The target is a lipoprotein SmpA/OmlA domain-containing protein from Bacillales.

Target sequence: MKAWVKLLFTLVLVFSLTACDKAFDGEKWSENPEERGSMMGSLQKKHELKGMTEDEIVELLGEPSSKQEEEEERQFVYYLGRASLGVDDSLLRLYFSEDGIVESYRITND

Starting nanobody, numbered sequentially: QVQLVESGGGLVQVGGSLRLSCVVSGSVRKIDIVGWYRQAPGKRREMVADIIGSSFILYAGSVKGRFTISRDNAKKTSYLQMNNVKPEDTGVYYCRLLVEGNYWGQGTQVTVSS

Predicted structure:
């Protein structure tokens, strides 16, 4: 296989990955929940979610889809839409410490 | 327009069971959340259970293991099965639908008597 064809193959793969990763935009996040999963890469690059307060998360992402307020399981849940290659829904789950800051977060596919 | 109608509330003895139903009428697109909330006198409305997306379920800690949320998409109906009820479960129960905003039913009273 000629070198320029291999280069084209590489460029297509890189472009495909880039094309699937949308820039995070607070208005689009609010208006189109089904597209939230595609913004997660950009969101994570632009913002260090760990260490943010509940109020800062709400300012950034809006009201959560659901939340649990019990101290040992305090979390915000954001619906991210359907996973692109599957039929499962994606969720962003943010877990808060006793001090009210994001201690950890996960993206889960159910 | 979207309307939610709860049913199944009433008087139940401590330790008993009750099943609430919520029928959704009207034209709805994709449903992001189907849930049940409750409000006791003098308190804020609180989450009891939410189904988020297709299958993720979140319960309030006070009802885990006693209550079960489910839904029947063909009937546009959600259910809250309340088992082993306690006096603190007394309140008005509201069904919730999140589509492009929050929709609430009118509420159904549940009263737990000793």
């Amino acid at each position: 296989m000629k070198a320029w064809v291999k280069l084209l193959f590489t460029l297509v793969l890189v472009f495909s990955l880039t094309a699937c990763d949308k820039a995070f935009d607070g208005e689009k996040w609010s208006e189109n929940p089904e597209e939230r999963g595609s913004m997660m890469g950009s969101l994570q690059k632009k913002h260090e979610l760990k260490g943010m307060t509940e109020d800062e998360i709400v300012e950034l992402l809006g009201e959560p889809s659901s939340k649990q307020e019990e101290e040992e399981e305090r979390q915000f849940v954001y619906y991210l839409g359907r996973a692109s290659l599957g039929v499962d829904d994606s969720l962003l789950r943010l877990y808060f410490s006793e001090d009210g800051i994001v201690e950890s977060y996960r993206i889960t596919n159910d | 327009q979207v309307q939610l109608v709860e049913s199944g509330g009433g008087l139940v003895q401590v330790g008993g069971s009750l099943r609430l139903s919520c029928v959704v009428s009207g034209s709805v697109r994709k449903i992001d959340i189907v849930g049940w909330y409750r409000q006791a006198p003098g308190k804020r409305r609180e989450m009891v259970a939410d189904i988020i997306g297709s299958s993720f379920i979140l319960y309030a800690g006070s009802v885990k293991g006693r209550f079960t949320i489910s839904r029947d998409n063909a009937k546009k109906t959600s259910y809250l099965q309340m088992n082993n009820v306690k006096p603190e479960d007394t309140g008005v129960y509201y069904c919730r639908l999140l589509v492009e905003g929050n929709y609430w039913g009118q509420g159904t009273q549940v009263t737990v008597s000793s």

All structures and binding outcomes here are computed predictions rather than measurements.

## Mutant 1

How does Asp32Thr + Arg96His, in CDR1 and CDR3, compare with the starting nanobody, the first baseline?

Result: Predicted affinity decreases sharply. In the baseline, Asp32 rests against target Tyr79 near the like-charged Glu34, and Arg96 hydrogen-bonds to the backbone of target Ser65. Histidine may be too short for that bond, but the mutant cannot be placed reliably, and either substitution could be responsible.

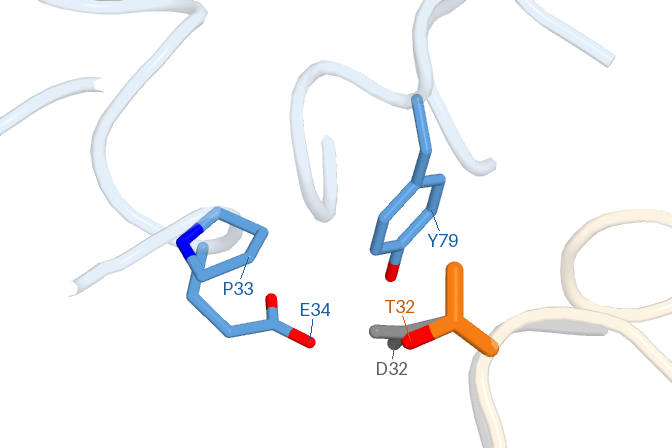
Asp32Thr overlaid on the baseline pose near target Pro33, Glu34 and Tyr79, with the old side chain gray, the new one orange and target residues blue. Throughout, dashed lines are the polar contacts of just the one model drawn; a bond that most other predictions lack is treated as absent in the text.

## Mutant 2

What does Ser55Val + Leu58Glu do in CDR2?

Result: The pair is predicted to weaken binding. Ser55 only grazes target Asp89 and Asp110, while Leu58 lies against target Lys67 and Gln68. The mutant's pose is uncertain, though trading nonpolar packing for a charge is a plausible cost.

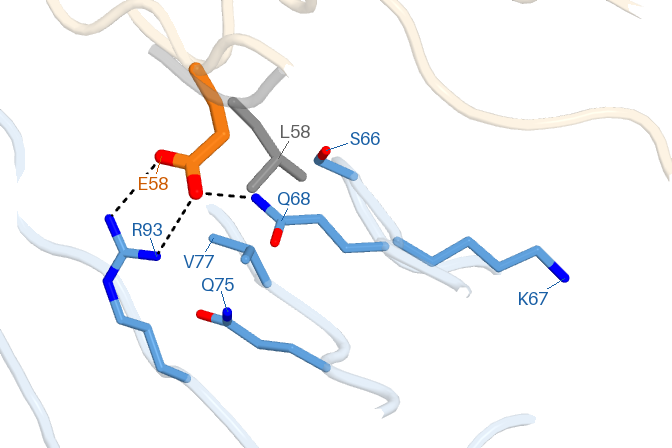
Leu58Glu with target Lys67, Gln68 and Val77.

## Mutant 3

How does Leu58Tyr + Arg96Ile fare across CDR2 and CDR3?

Result: It underperforms badly in silico, with no dependable pose. Isoleucine's side chain cannot replace the hydrogen bond from Arg96 to target Ser65, and tyrosine may be too bulky beside target Lys67 and Gln68. The two effects cannot be separated.

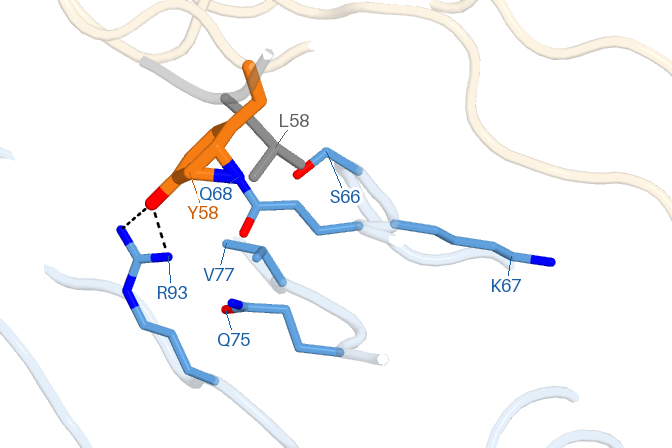
Leu58Tyr with target Lys67, Gln68 and Val77.

## Mutant 4

What follows from adding a hydroxyl in CDR2 with Phe56Tyr?

Result: The substitution is computed to be highly unfavorable. Phe56 sits against target Leu91, Arg93 and Asp110. There may be no room for a longer ring, although no trustworthy pose emerges to show this.

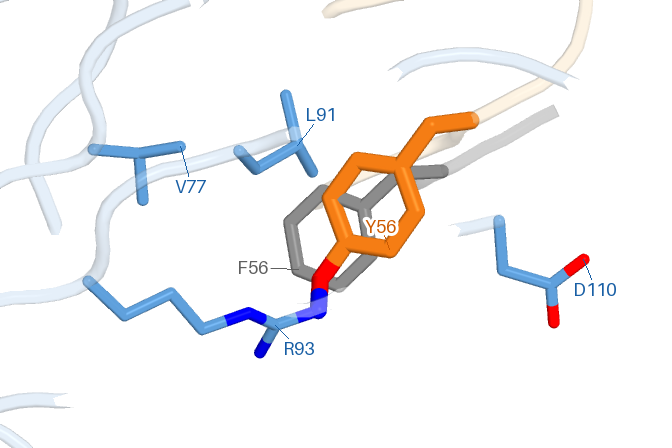
Phe56Tyr with target Leu91, Arg93 and Asp110.

## Mutant 5

What is the effect of Ser54Asp in CDR2?

Result: Predicted affinity decreases steeply. Ser54 hydrogen-bonds to target Asp89 through both backbone and side chain. The mutant's placement is unresolved, but an aspartate here would probably repel that carboxylate.

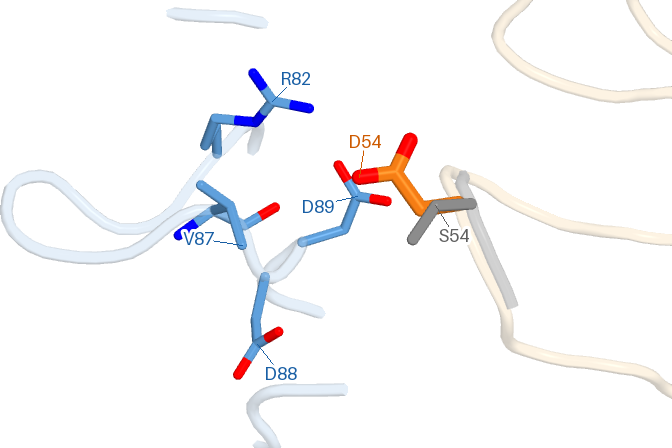
Ser54Asp overlaid on the baseline pose near target Arg82, Asp88 and Asp89.

## Mutant 6

How does Leu58Asp perform on its own in CDR2?

Result: It is predicted to weaken binding greatly, and no reliable complex is found. A short, charged side chain is probably a poor replacement for leucine's packing on target Lys67 and Gln68, even with a lysine nearby.

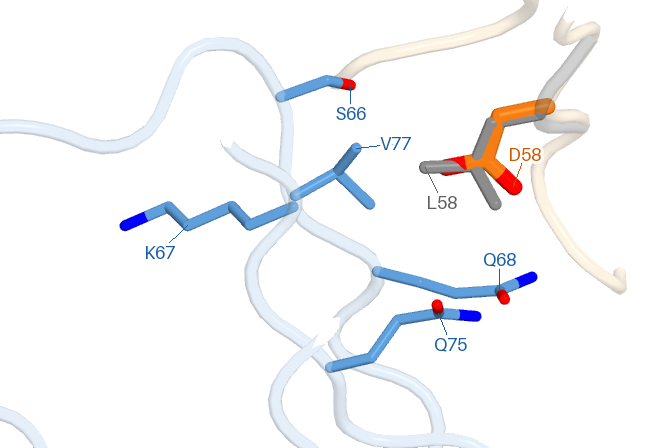
Leu58Asp overlaid on the baseline pose near target Lys67, Gln68 and Val77.

## Mutant 7

What happens when Lys30Asn + Ser54Arg moves a positive charge from CDR1 to CDR2?

Result: Predicted affinity increases, and this mutant becomes the baseline. Asn30 gives up lysine's salt bridge to target Glu34 and hydrogen bond to Tyr79, along with its closeness to the positive Arg82. Arg54 is itself near target Arg82, but it keeps the backbone bond to Asp89, lies against Val87 and hydrogen-bonds to the backbone of Gly86 and Val87. That longer reach may help, though neither substitution is tested alone.

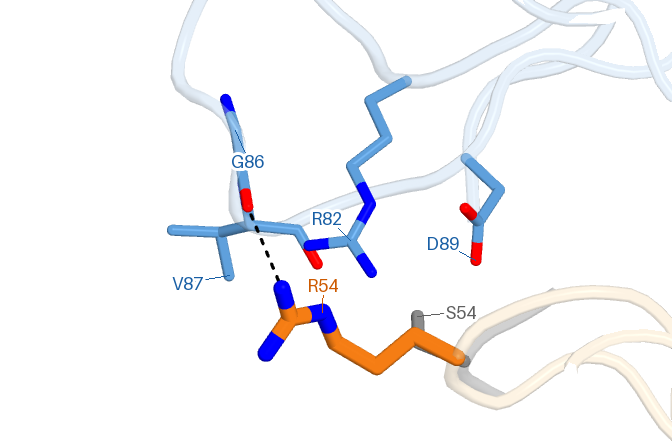
Ser54Arg with target Arg82, Gly86, Val87 and Asp89.

## Mutant 8

How does Arg54Met + Leu98Ile, in CDR2 and CDR3, compare?

Result: The combination is computed to be strongly unfavorable. Met54 keeps the backbone bond to target Asp89 and rests against it, but loses arginine's bonds to Gly86 and Val87. Ile98 loses leucine's contact with target Ser65. Both losses may contribute.

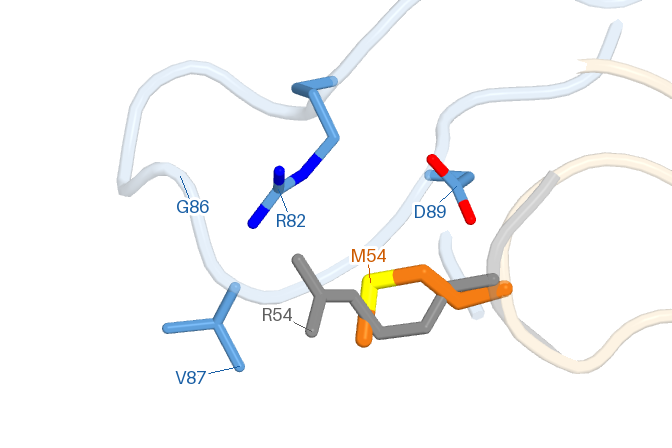
Arg54Met with target Gly86, Val87 and Asp89.

## Mutant 9

What do two aromatic residues in CDR2, Arg54Tyr + Leu58Trp, produce?

Result: Predicted affinity decreases markedly, and the pose becomes uncertain. Tyrosine is unlikely to reproduce the bonds from Arg54 to target Gly86 and Val87, and tryptophan may crowd target Gln68, where Leu58 rests.

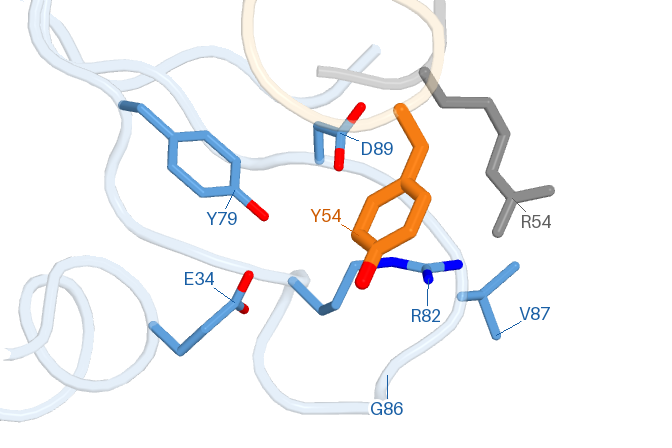
Arg54Tyr with target Arg82, Gly86, Val87 and Asp89.

## Mutant 10

What does Phe56Thr do in CDR2?

Result: It is predicted to strengthen binding and is carried forward. The ring's packing on target Val77, Leu91, Arg93 and Asp110 gives way to backbone and side-chain hydrogen bonds with Asp89. Binder Tyr37 and Met47 also gain contact with target Lys67. A small hydroxyl-bearing residue seems to suit this spot better than a ring.

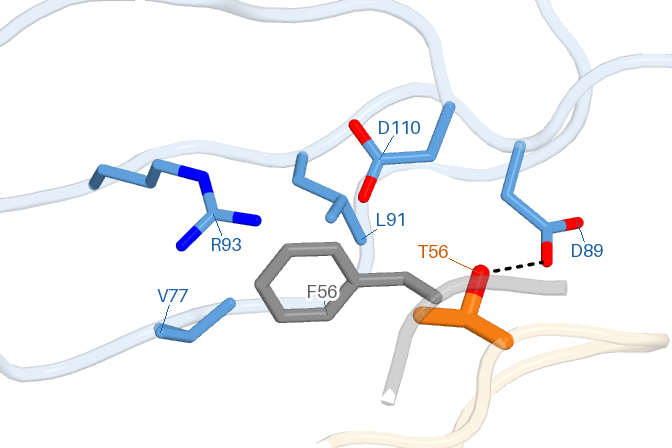
Phe56Thr with target Asp89, Leu91, Arg93 and Asp110.

## Mutant 11

How does Ser55Arg + Arg96His fare across CDR2 and CDR3?

Result: The mutant underperforms the baseline by a wide margin in silico. Arg55 reaches target Val87 and keeps the backbone bond to Asp89, but loses serine's side-chain bond to it. His96 has no lasting contact, whereas Arg96 bonds to the backbone of target Pro64 and Ser65. Either loss could outweigh the new contact.

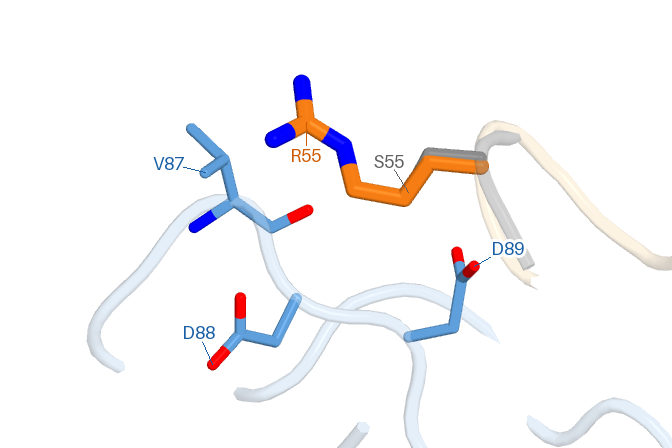
Ser55Arg with target Val87, Asp88 and Asp89.

## Mutant 12

What is the outcome of Asp50Glu + Arg54Leu in CDR2?

Result: Binding is predicted to weaken severely, with no credible pose. Asp50 fits against target Ser66 and hydrogen-bonds to it, an arrangement that an extra methylene could upset. Leucine also removes the long polar side chain of Arg54, which in this baseline lies along target Arg82.

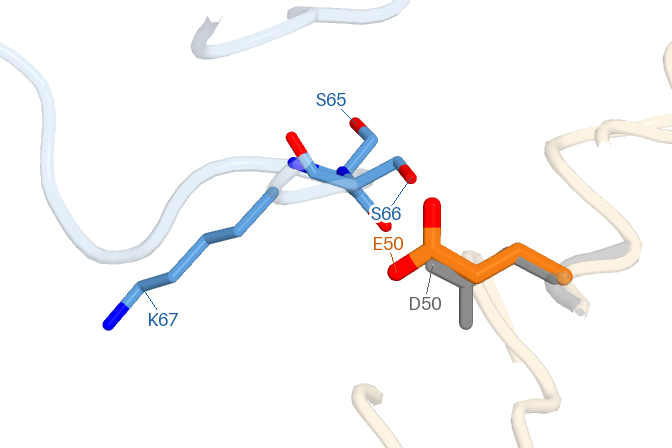
Asp50Glu overlaid on the baseline pose near target Ser65, Ser66 and Lys67.

## Mutant 13

What does Leu98Ile do alone in CDR3?

Result: Predicted affinity decreases. Leu98 only brushes target Glu63, Pro64 and Ser65, whereas Ile98 settles against Ser65. Binder Met47 loses contact with target Lys67, but the contacts do not clearly explain the outcome.

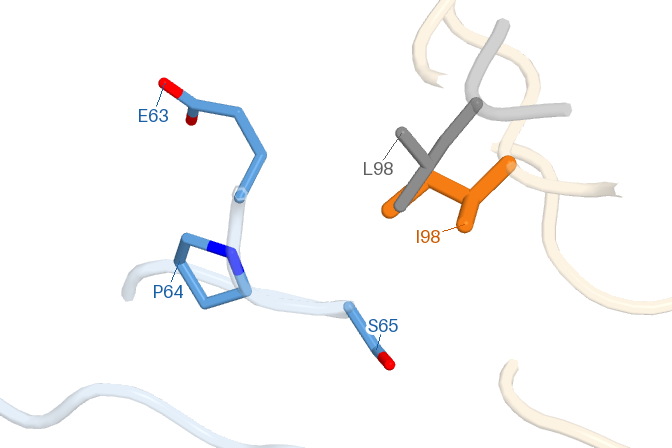
Leu98Ile with target Glu63, Pro64 and Ser65.

## Mutant 14

What does reversing a CDR3 charge with Glu100Arg do?

Result: Predicted affinity is essentially unchanged, and the baseline stays. Glu100 has no persistent target contact and Arg100 merely skims target Ser30, so charge here appears to matter little. Binder Ser55 loses its side-chain bond to target Asp89 without evident cost.

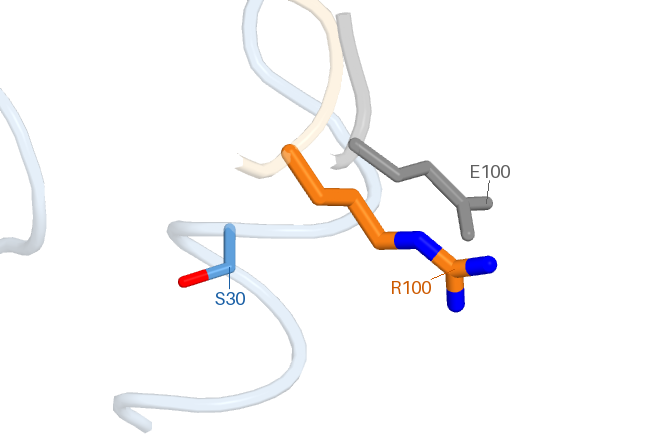
Glu100Arg with target Ser30.

## Mutant 15

How does Ile33Tyr perform in CDR1?

Result: It is computed to be unfavorable. Ile33 has only slight contact with target Ser65, and Tyr33 instead leans on target Tyr79. Meanwhile, binder Arg96 loses its bond to target Pro64, and binder Met47 leaves target Lys67. The ring may nudge the interface out of alignment.

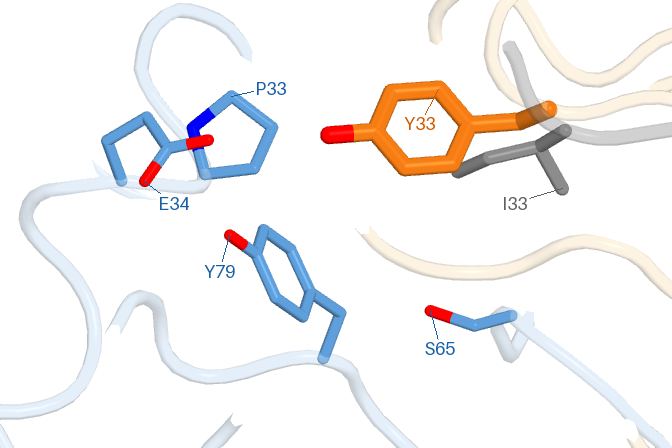
Ile33Tyr with target Ser65 and Tyr79.

## Mutant 16

What is the effect of Leu98Glu in CDR3?

Result: This mutant underperforms in silico. Where leucine makes little contact, Glu98 forms a salt bridge with target Arg36 and a hydrogen bond with Ser65. However, binder Tyr37 and Asn102 lose their respective contacts with target Lys67 and Glu63, and binder Asp32 nears the like-charged target Glu34. These shifts, or the cost of burying a charge, may outweigh the new bonds.

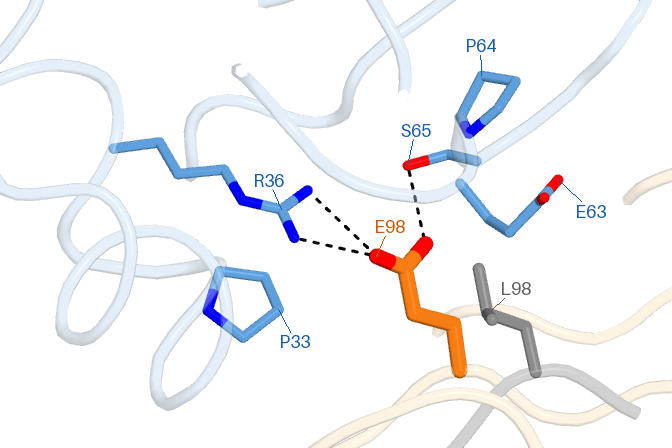
Leu98Glu with target Arg36, Glu63 and Ser65.

## Mutant 17

How does Asp50Glu + Arg54Asn compare in CDR2?

Result: Predicted affinity decreases drastically, and the complex cannot be modelled with confidence. Asparagine is polar but lacks arginine's reach along target Arg82, while Glu50 may again disturb the bond to target Ser66. Their separate effects remain unknown.

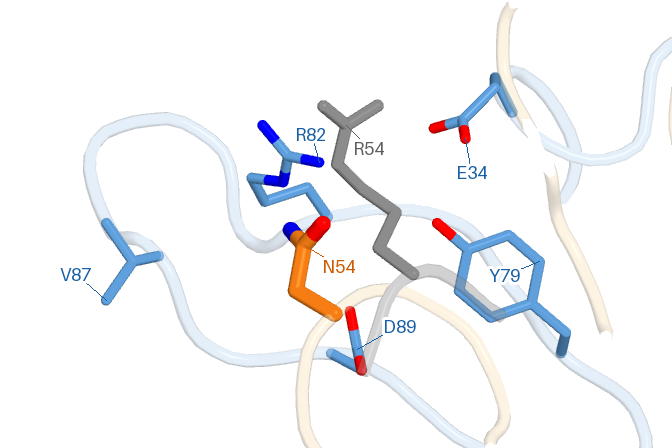
Arg54Asn with target Glu34, Arg82 and Asp89.

## Mutant 18

What does Ile33Ser + Asn102Ala do in CDR1 and CDR3?

Result: The pair outperforms the baseline in silico and is kept. Ser33 sits against target Ser65 and hydrogen-bonds to its backbone, which isoleucine's side chain cannot do. Ala102 gives up asparagine's contact with target Glu63, and the binder's Tyr37 and Met47 leave target Lys67. Binder Asn30 now bonds to the backbone of target Glu31, while binder Asp32 meets target Pro33 and forms a salt bridge with Arg36. Smaller side chains may let CDR1 settle closer, though neither substitution can be credited alone.

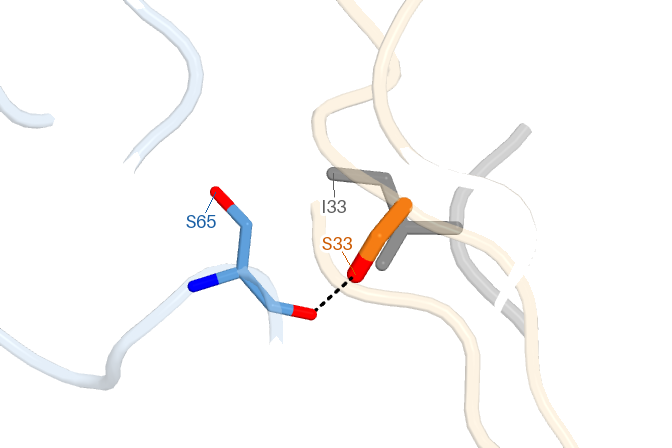
Ile33Ser with target Ser65.

## What the target favors

The best design carries Lys30Asn + Ile33Ser + Ser54Arg + Phe56Thr + Asn102Ala. It has a confidently modelled interface and far outperforms the starting nanobody in silico.

Final sequence: QVQLVESGGGLVQVGGSLRLSCVVSGSVRNIDSVGWYRQAPGKRREMVADIIGRSTILYAGSVKGRFTISRDNAKKTSYLQMNNVKPEDTGVYYCRLLVEGAYWGQGTQVTVSS

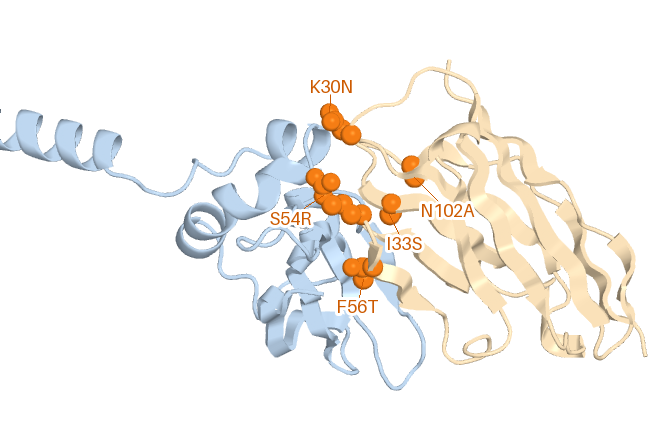
The final complex, with the target pale blue, the binder pale orange and side chains that differ from the start as orange spheres.

The predictions favor a CDR2 that hydrogen-bonds to target Asp89 through the backbone of binder positions 54 to 56 and the hydroxyls of Ser55 and Thr56. They lean toward arginine at 54, which in the final model also forms a salt bridge with target Glu34. Along the target strands, binder Asp50 bonds to Ser66, aliphatic Ile52 covers Ser65, Ser66, Val77 and Tyr79, and Leu58 rests on Val77. The backbones of binder Tyr59 and Gly61 bond to target Gln68 and Glu70.

Around target Ser65, the models favor a small polar residue at binder position 33, leucine at 98 and arginine at 96, which bonds to the target backbone and pairs with Glu63. Binder Asp32 supplies a negative partner for target Arg36. The evidence for Ser33, Asp50, Arg54 and Arg96 comes largely from paired substitutions and is less certain.

Predicted binding suffers with aspartate at binder position 54 or 58, tyrosine at 33 or 56, and isoleucine or glutamate at 98. Every mutant that replaces Asp50, Arg54, Leu58 or Arg96 also underperforms in silico, so the predictions favor leaving those residues in place.